The target was the small subunit of assimilatory nitrite reductase [NAD(P)H] from Planctomycetota.

Target sequence: MAEFENVGKVDDFDLNVGRAVPVDGRMVAVFRTDEGWYAIDDLCPHMGASLAEGHVEDATVTCPWHAWRFCIKDGTWEDNPRTKVDAFEVKVEGDDVWVREKTDPASE

Starting nanobody, numbered sequentially along the chain: QVQLVESGGGLVQAGGSLRLSCAASGFTTEESGMGWYRQAPGKQRELVAAIDSGGYSRYADFVEGRFTISRGNAKNTVYLQMNSLSVEDTAVYYCAMVVLTEGYIFRLYWGQGTQVTVSS

None of these nanobodies was made or assayed; all structures and binding effects are predictions.

## Mutant 1: A50Y

The CDR2 mutation A50Y greatly reduced predicted binding relative to the starting nanobody, which remained the working design. Ala50 had rested against target Met47, whereas the tyrosine mutant could not be placed reliably on the target. The starting arrangement may have left too little room for a ring.

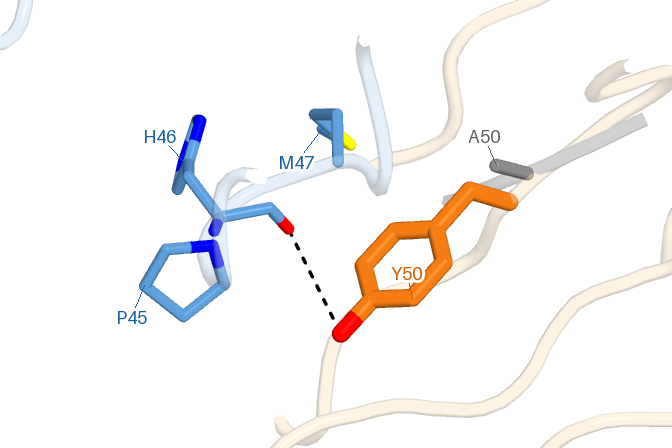
A50Y beside target Pro45, His46 and Met47, with the old side chain gray, the new one orange and target residues blue. Each close-up shows one of several predicted models, with close polar atoms joined by dashes; the text follows the consensus of the predictions, so the two can differ.

## Mutant 2: S32E

With S32E, in CDR1, predicted binding was reduced. Ser32 had formed a hydrogen bond to the backbone of target Pro45, and the mutant gave no dependable complex. A negative charge may be poorly accommodated so close to that backbone.

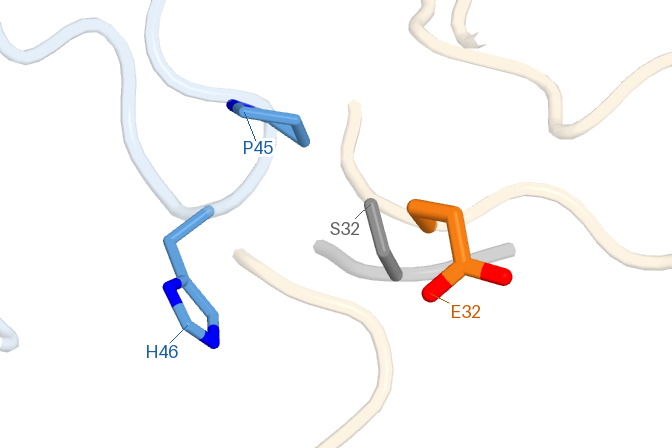
S32E with target Pro45 and His46.

## Mutant 3: S32I

S32I left predicted binding essentially unchanged and was not kept. Ile32 only grazed target Pro45, without serine's hydrogen bond, and binder Asp52 lost its packing against target His46 and its hydrogen bond to His66. These interactions therefore appeared dispensable.

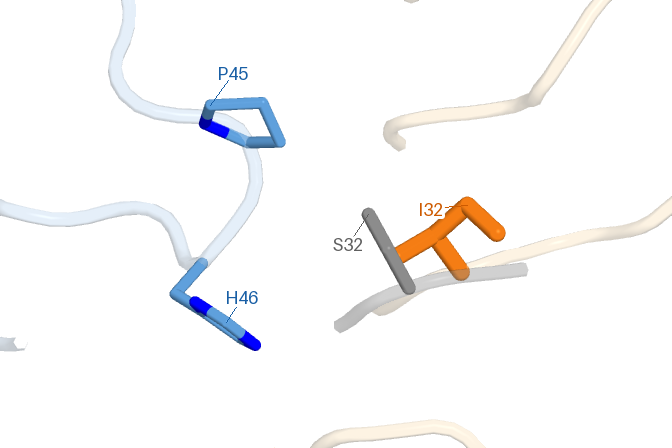
S32I near target Pro45 and His46.

## Mutant 4: S57W

Predicted binding was sharply reduced by S57W in CDR2. Ser57 had made no consistent contact with the target, and the mutant's placement was uncertain, so the contacts do not explain the result.

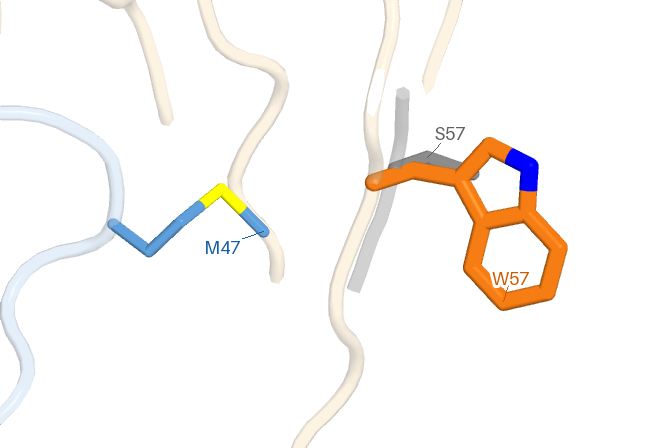
S57W superimposed on the working design's pose, with target Met47.

## Mutant 5: F106L

In CDR3, F106L greatly reduced predicted binding. Phe106 had nestled among target Pro45, Trp68, Thr83 and Val85, while its backbone hydrogen-bonded to that of Lys84. No reliable complex emerged with leucine, which is also hydrophobic but probably could not fill this site as the broad ring did.

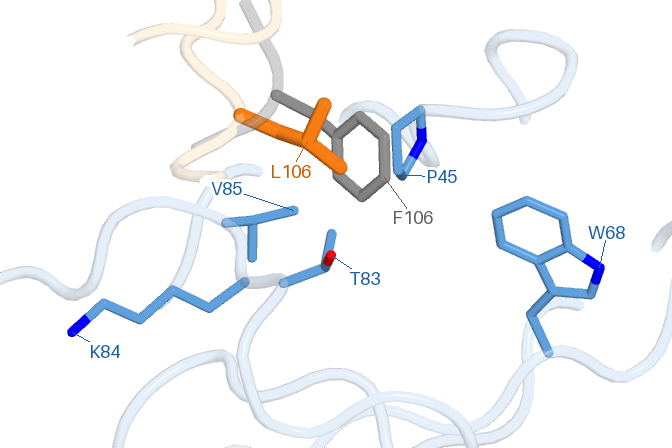
F106L among target Pro45, Trp68, Thr83, Lys84 and Val85.

## Mutant 6: L100V

The CDR3 mutation L100V markedly reduced predicted binding. Leu100 had lain against target Thr83, and the mutant had no well-defined binding mode. Valine is shorter and branches nearer the backbone, so it may have fallen short of the threonine or altered the loop's shape.

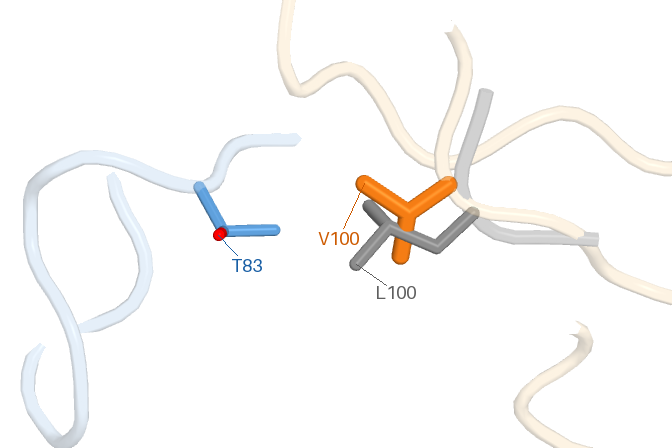
L100V next to target Thr83.

## Mutant 7: R107L

R107L, also in CDR3, left predicted binding much reduced. Arg107 had formed a salt bridge with target Asp86, despite lying near the like charge of target Arg26. The leucine mutant could not be positioned with confidence, suggesting that a positive charge here was useful on balance.

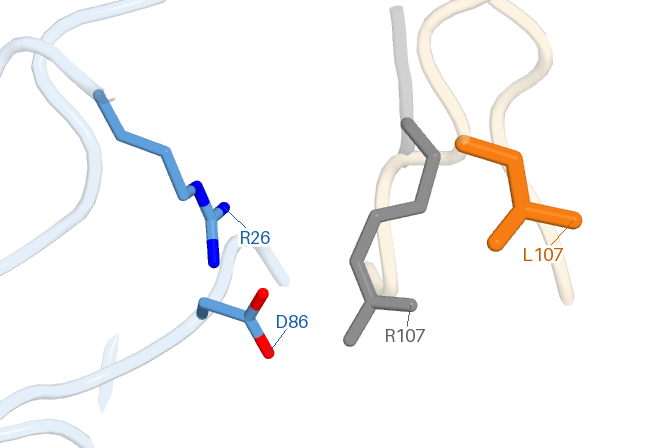
R107L superimposed on the working design's pose, with target Arg26 and Asp86.

## Mutant 8: R58Q

A large reduction in predicted binding followed R58Q in CDR2. Arg58 had packed against target Trp65, and the glutamine mutant yielded no trustworthy complex. Arginine can form a cation–π interaction with tryptophan, an attraction that the shorter, neutral amide may have forfeited.

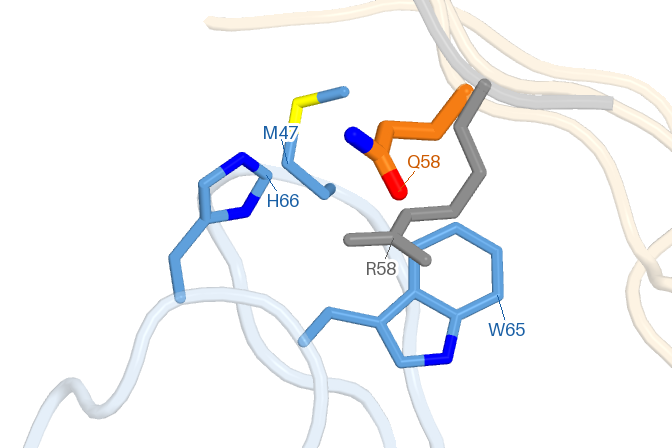
R58Q with target Met47, Trp65 and His66.

## Mutant 9: F106I

F106I strongly reduced predicted binding. The packing of Phe106 against target Pro45, Trp68, Thr83 and Val85 gave way to an uncertain placement. Together with the leucine result, this suggested that the site favored aromatic size and shape over hydrophobicity alone.

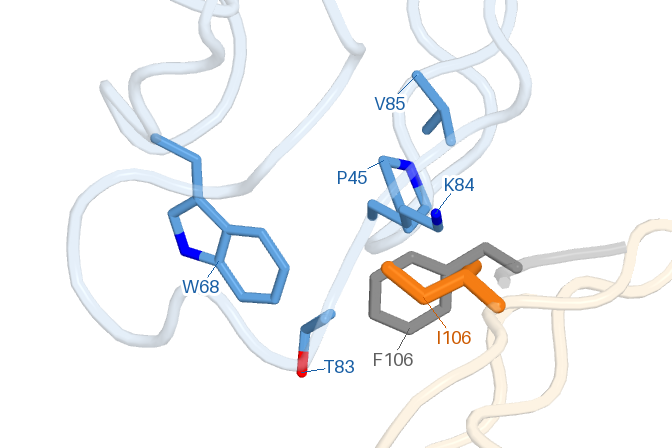
F106I among target Pro45, Trp68, Thr83, Lys84 and Val85.

## Mutant 10: R58M

Predicted binding was greatly reduced with R58M. Methionine retains a long, flexible chain, but no dependable arrangement replaced the contact between Arg58 and target Trp65. Both neutral substitutions thus pointed to the flat, charged guanidinium group as the likely requirement.

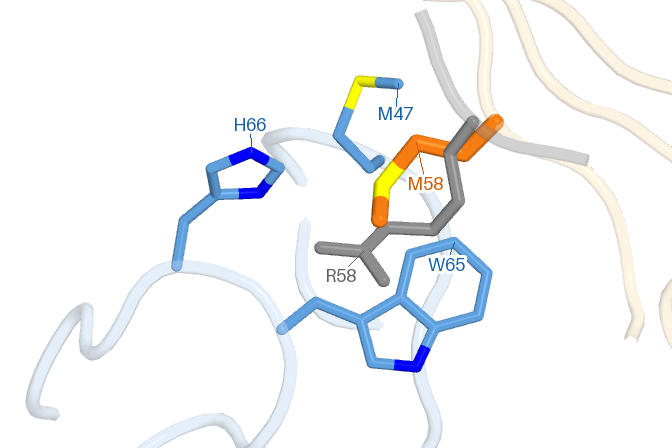
R58M beside target Met47, Trp65 and His66.

## Mutant 11: Y56S

After Y56S, in CDR2, predicted binding was about unchanged, and the working design kept its tyrosine. Tyr56 had only brushed target His66, and Ser56 made similarly faint contact with target Trp65. The ring seemed to contribute little at this peripheral position.

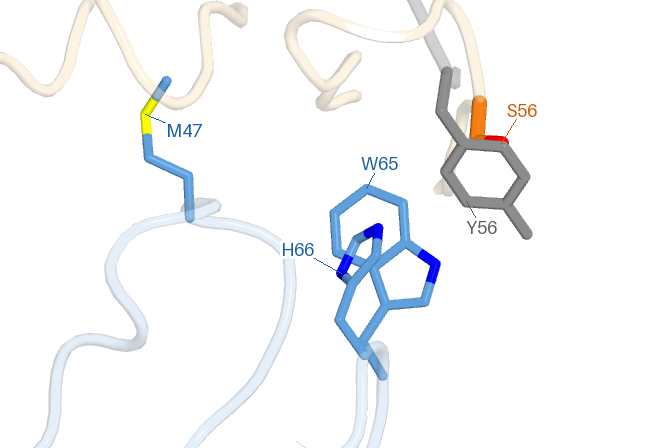
Y56S near target Met47, Trp65 and His66.

## Mutant 12: G33N

G33N in CDR1 severely reduced predicted binding. Gly33 had lightly touched target Pro45 and His46, whereas the mutant lacked a convincing position on the target. An added side chain may have crowded this target loop or disturbed a binder conformation that depended on glycine.

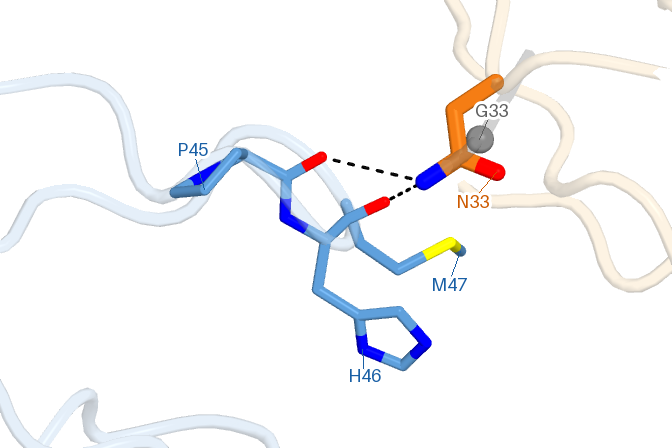
G33N with target Pro45, His46 and Met47.

## Mutant 13: Y104A

The CDR3 truncation Y104A greatly reduced predicted binding. Tyr104 had leaned on target Arg82 and shared a backbone hydrogen bond with Lys84; the mutant's placement was unreliable. Because alanine can make the same backbone bond, the loss probably reflected the ring's role in packing or in supporting the loop.

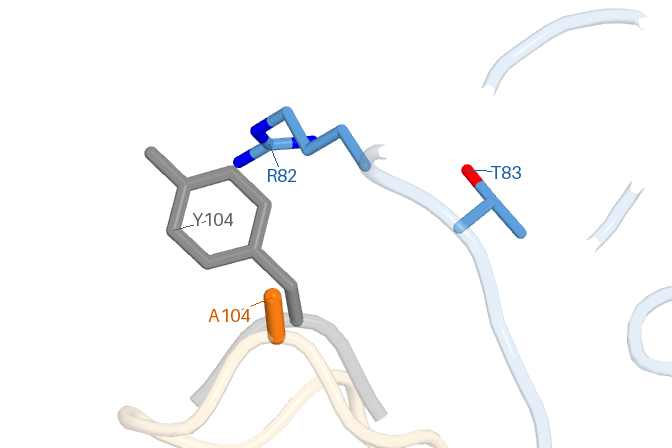
Y104A beside target Arg82 and Thr83.

## Mutant 14: L108A

L108A, in CDR3, improved predicted binding and gave a new working design. Ala108 retained leucine's packing against target Leu43 and added a hydrogen bond from its backbone to target Asp41. The nanobody also shifted, perhaps because the smaller side chain allowed a closer approach.

In the binder framework, Tyr37 now packed against target Leu43 and hydrogen-bonded to the backbone of Gly48, while binder Arg45 met target Met47. These gains apparently outweighed the loss of contacts between binder Asp52 and target His46 and His66, and between binder Phe106 and target Trp68.

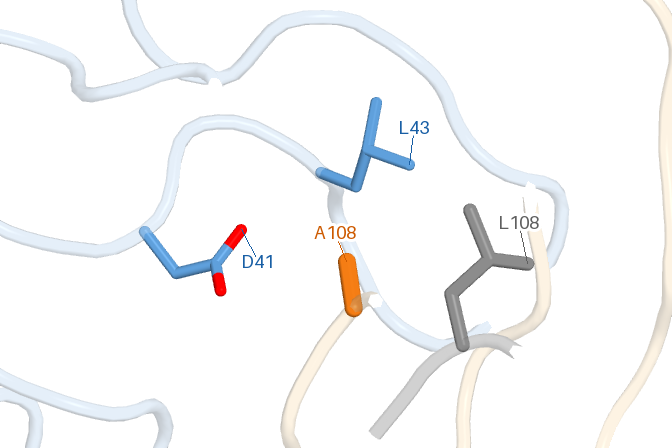
L108A with target Asp41 and Leu43.

## Mutant 15: G103Y

Adding G103Y in CDR3 left predicted binding effectively unchanged, and it was not retained. Gly103 had skimmed target Arg82, while Tyr103 scarcely reached target Glu108, and binder Tyr104 lost its packing against target Thr83. The new ring seemed to find little surface to cover.

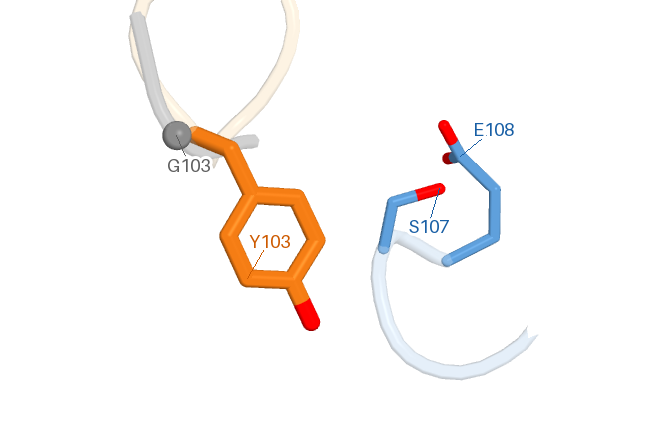
G103Y near target Ser107 and Glu108.

## Mutant 16: R107K

Predicted binding was improved by R107K, which joined L108A in the working design. In the shifted complex, Arg107 had pressed against the similarly charged target Arg26. Lys107 remained near that residue but packed against target Asp86 instead, plausibly placing its positive charge more favorably.

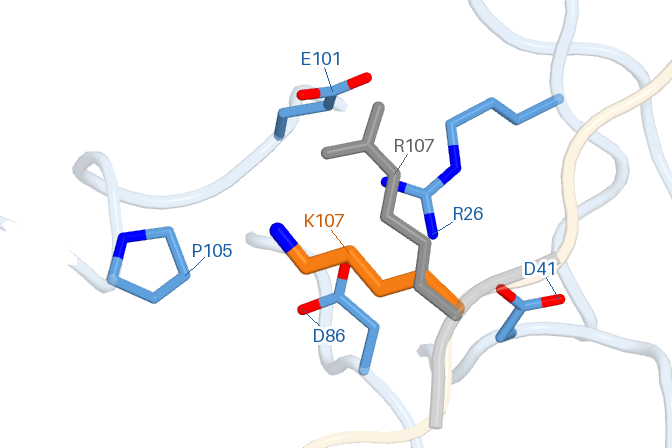
R107K with target Arg26, Asp41, Asp86, Glu101 and Pro105.

## Mutant 17: A50Y

On the R107K+L108A background, A50Y improved predicted binding and was carried forward. Where alanine had contacted only target Met47, Tyr50 covered both Met47 and Gly48. Target Arg26 gained a hydrogen bond from the backbone of binder Ala108 and packing from binder Tyr109. Meanwhile, binder Ser32 lost its bond to target Pro45, and binder Tyr104 its contact with target Thr83.

The same mutation had greatly reduced predicted binding in the starting nanobody. The shift accompanying L108A may have made room for the ring, although the roles of the two intervening mutations were not separated.

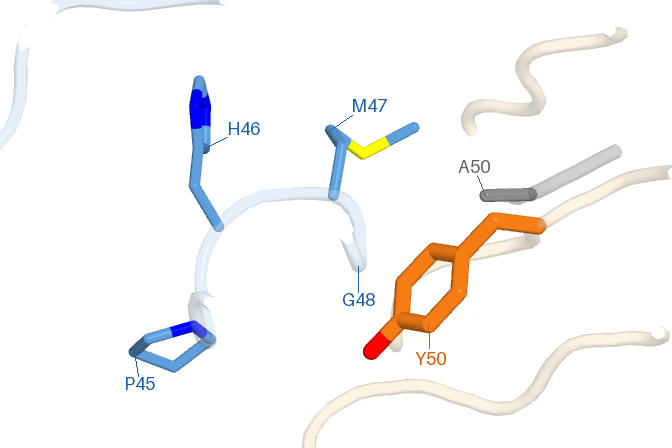
A50Y beside target Pro45, His46, Met47 and Gly48.

## Mutant 18: K107N

K107N sharply reduced predicted binding. Asn107 preserved lysine's packing against target Asp86 and added a hydrogen bond to target Arg26. Binder Tyr104 regained target Thr83, but binder Tyr109 lost target Arg26. As with leucine at this position, the missing positive charge was a likely cause.

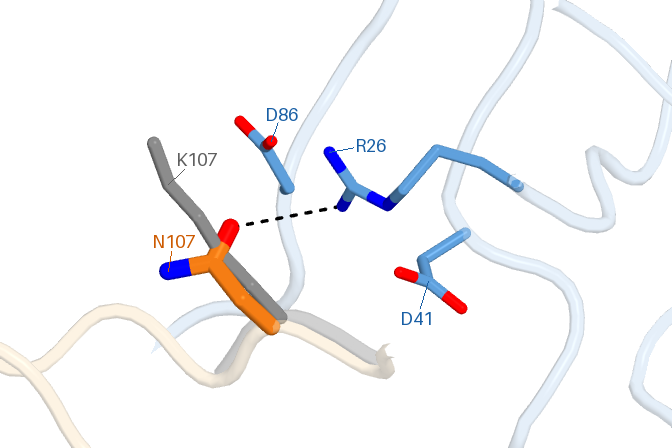
K107N with target Arg26, Asp41 and Asp86.

## Mutant 19: A108W

With A108W, predicted binding was greatly reduced. Trp108 spread over target Asp41, Leu43, Pro45 and Gly48 and hydrogen-bonded to the Leu43 backbone. However, alanine's backbone bonds to target Arg26 and Asp41 disappeared, as did the contact of binder Tyr109 with Arg26. Like leucine, tryptophan may have been too bulky to let the binder backbone approach closely.

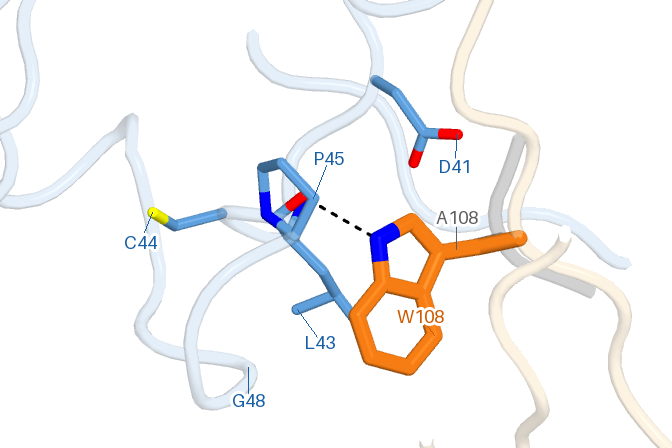
A108W among target Asp41, Leu43, Cys44, Pro45 and Gly48.

## The final design and the target's preferences

The best design was A50Y+R107K+L108A, with a confidently modelled interface and greatly improved predicted binding over the start.

Final sequence: QVQLVESGGGLVQAGGSLRLSCAASGFTTEESGMGWYRQAPGKQRELVAYIDSGGYSRYADFVEGRFTISRGNAKNTVYLQMNSLSVEDTAVYYCAMVVLTEGYIFKAYWGQGTQVTVSS

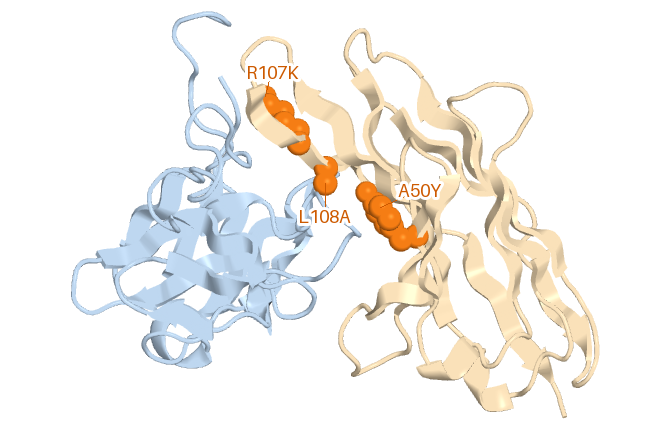
The final complex, with the target pale blue, the binder pale orange and the side chains changed by A50Y+R107K+L108A as orange spheres.

The predictions favored an interface centered on CDR3, with binder Tyr104 and Phe106 pairing with the target backbone at Lys84, and Phe106 also at Asp86. The Phe106 ring finally sat among target Pro45, Trp77, Thr83 and Val85. The binder framework extended this surface through Tyr37, Arg45, Leu47 and Trp110, although none of these was varied.

On the binder, the preferred side chains were aromatic at 104 and 106, leucine at 100, glycine at 33, and arginine at 58 against target Trp65. Position 107 favored a positive charge, best supplied by lysine beside target Asp86, and 108 favored a small residue against target Leu43. Tyrosine at 50 helped only once those two residues were in place.

The predictions argued against aliphatic replacements at binder position 106, neutral residues at 58 or 107, bulk at 57 or 108, and glutamate at 32. Positions 56 and 103 tolerated the substitutions tried, without gain.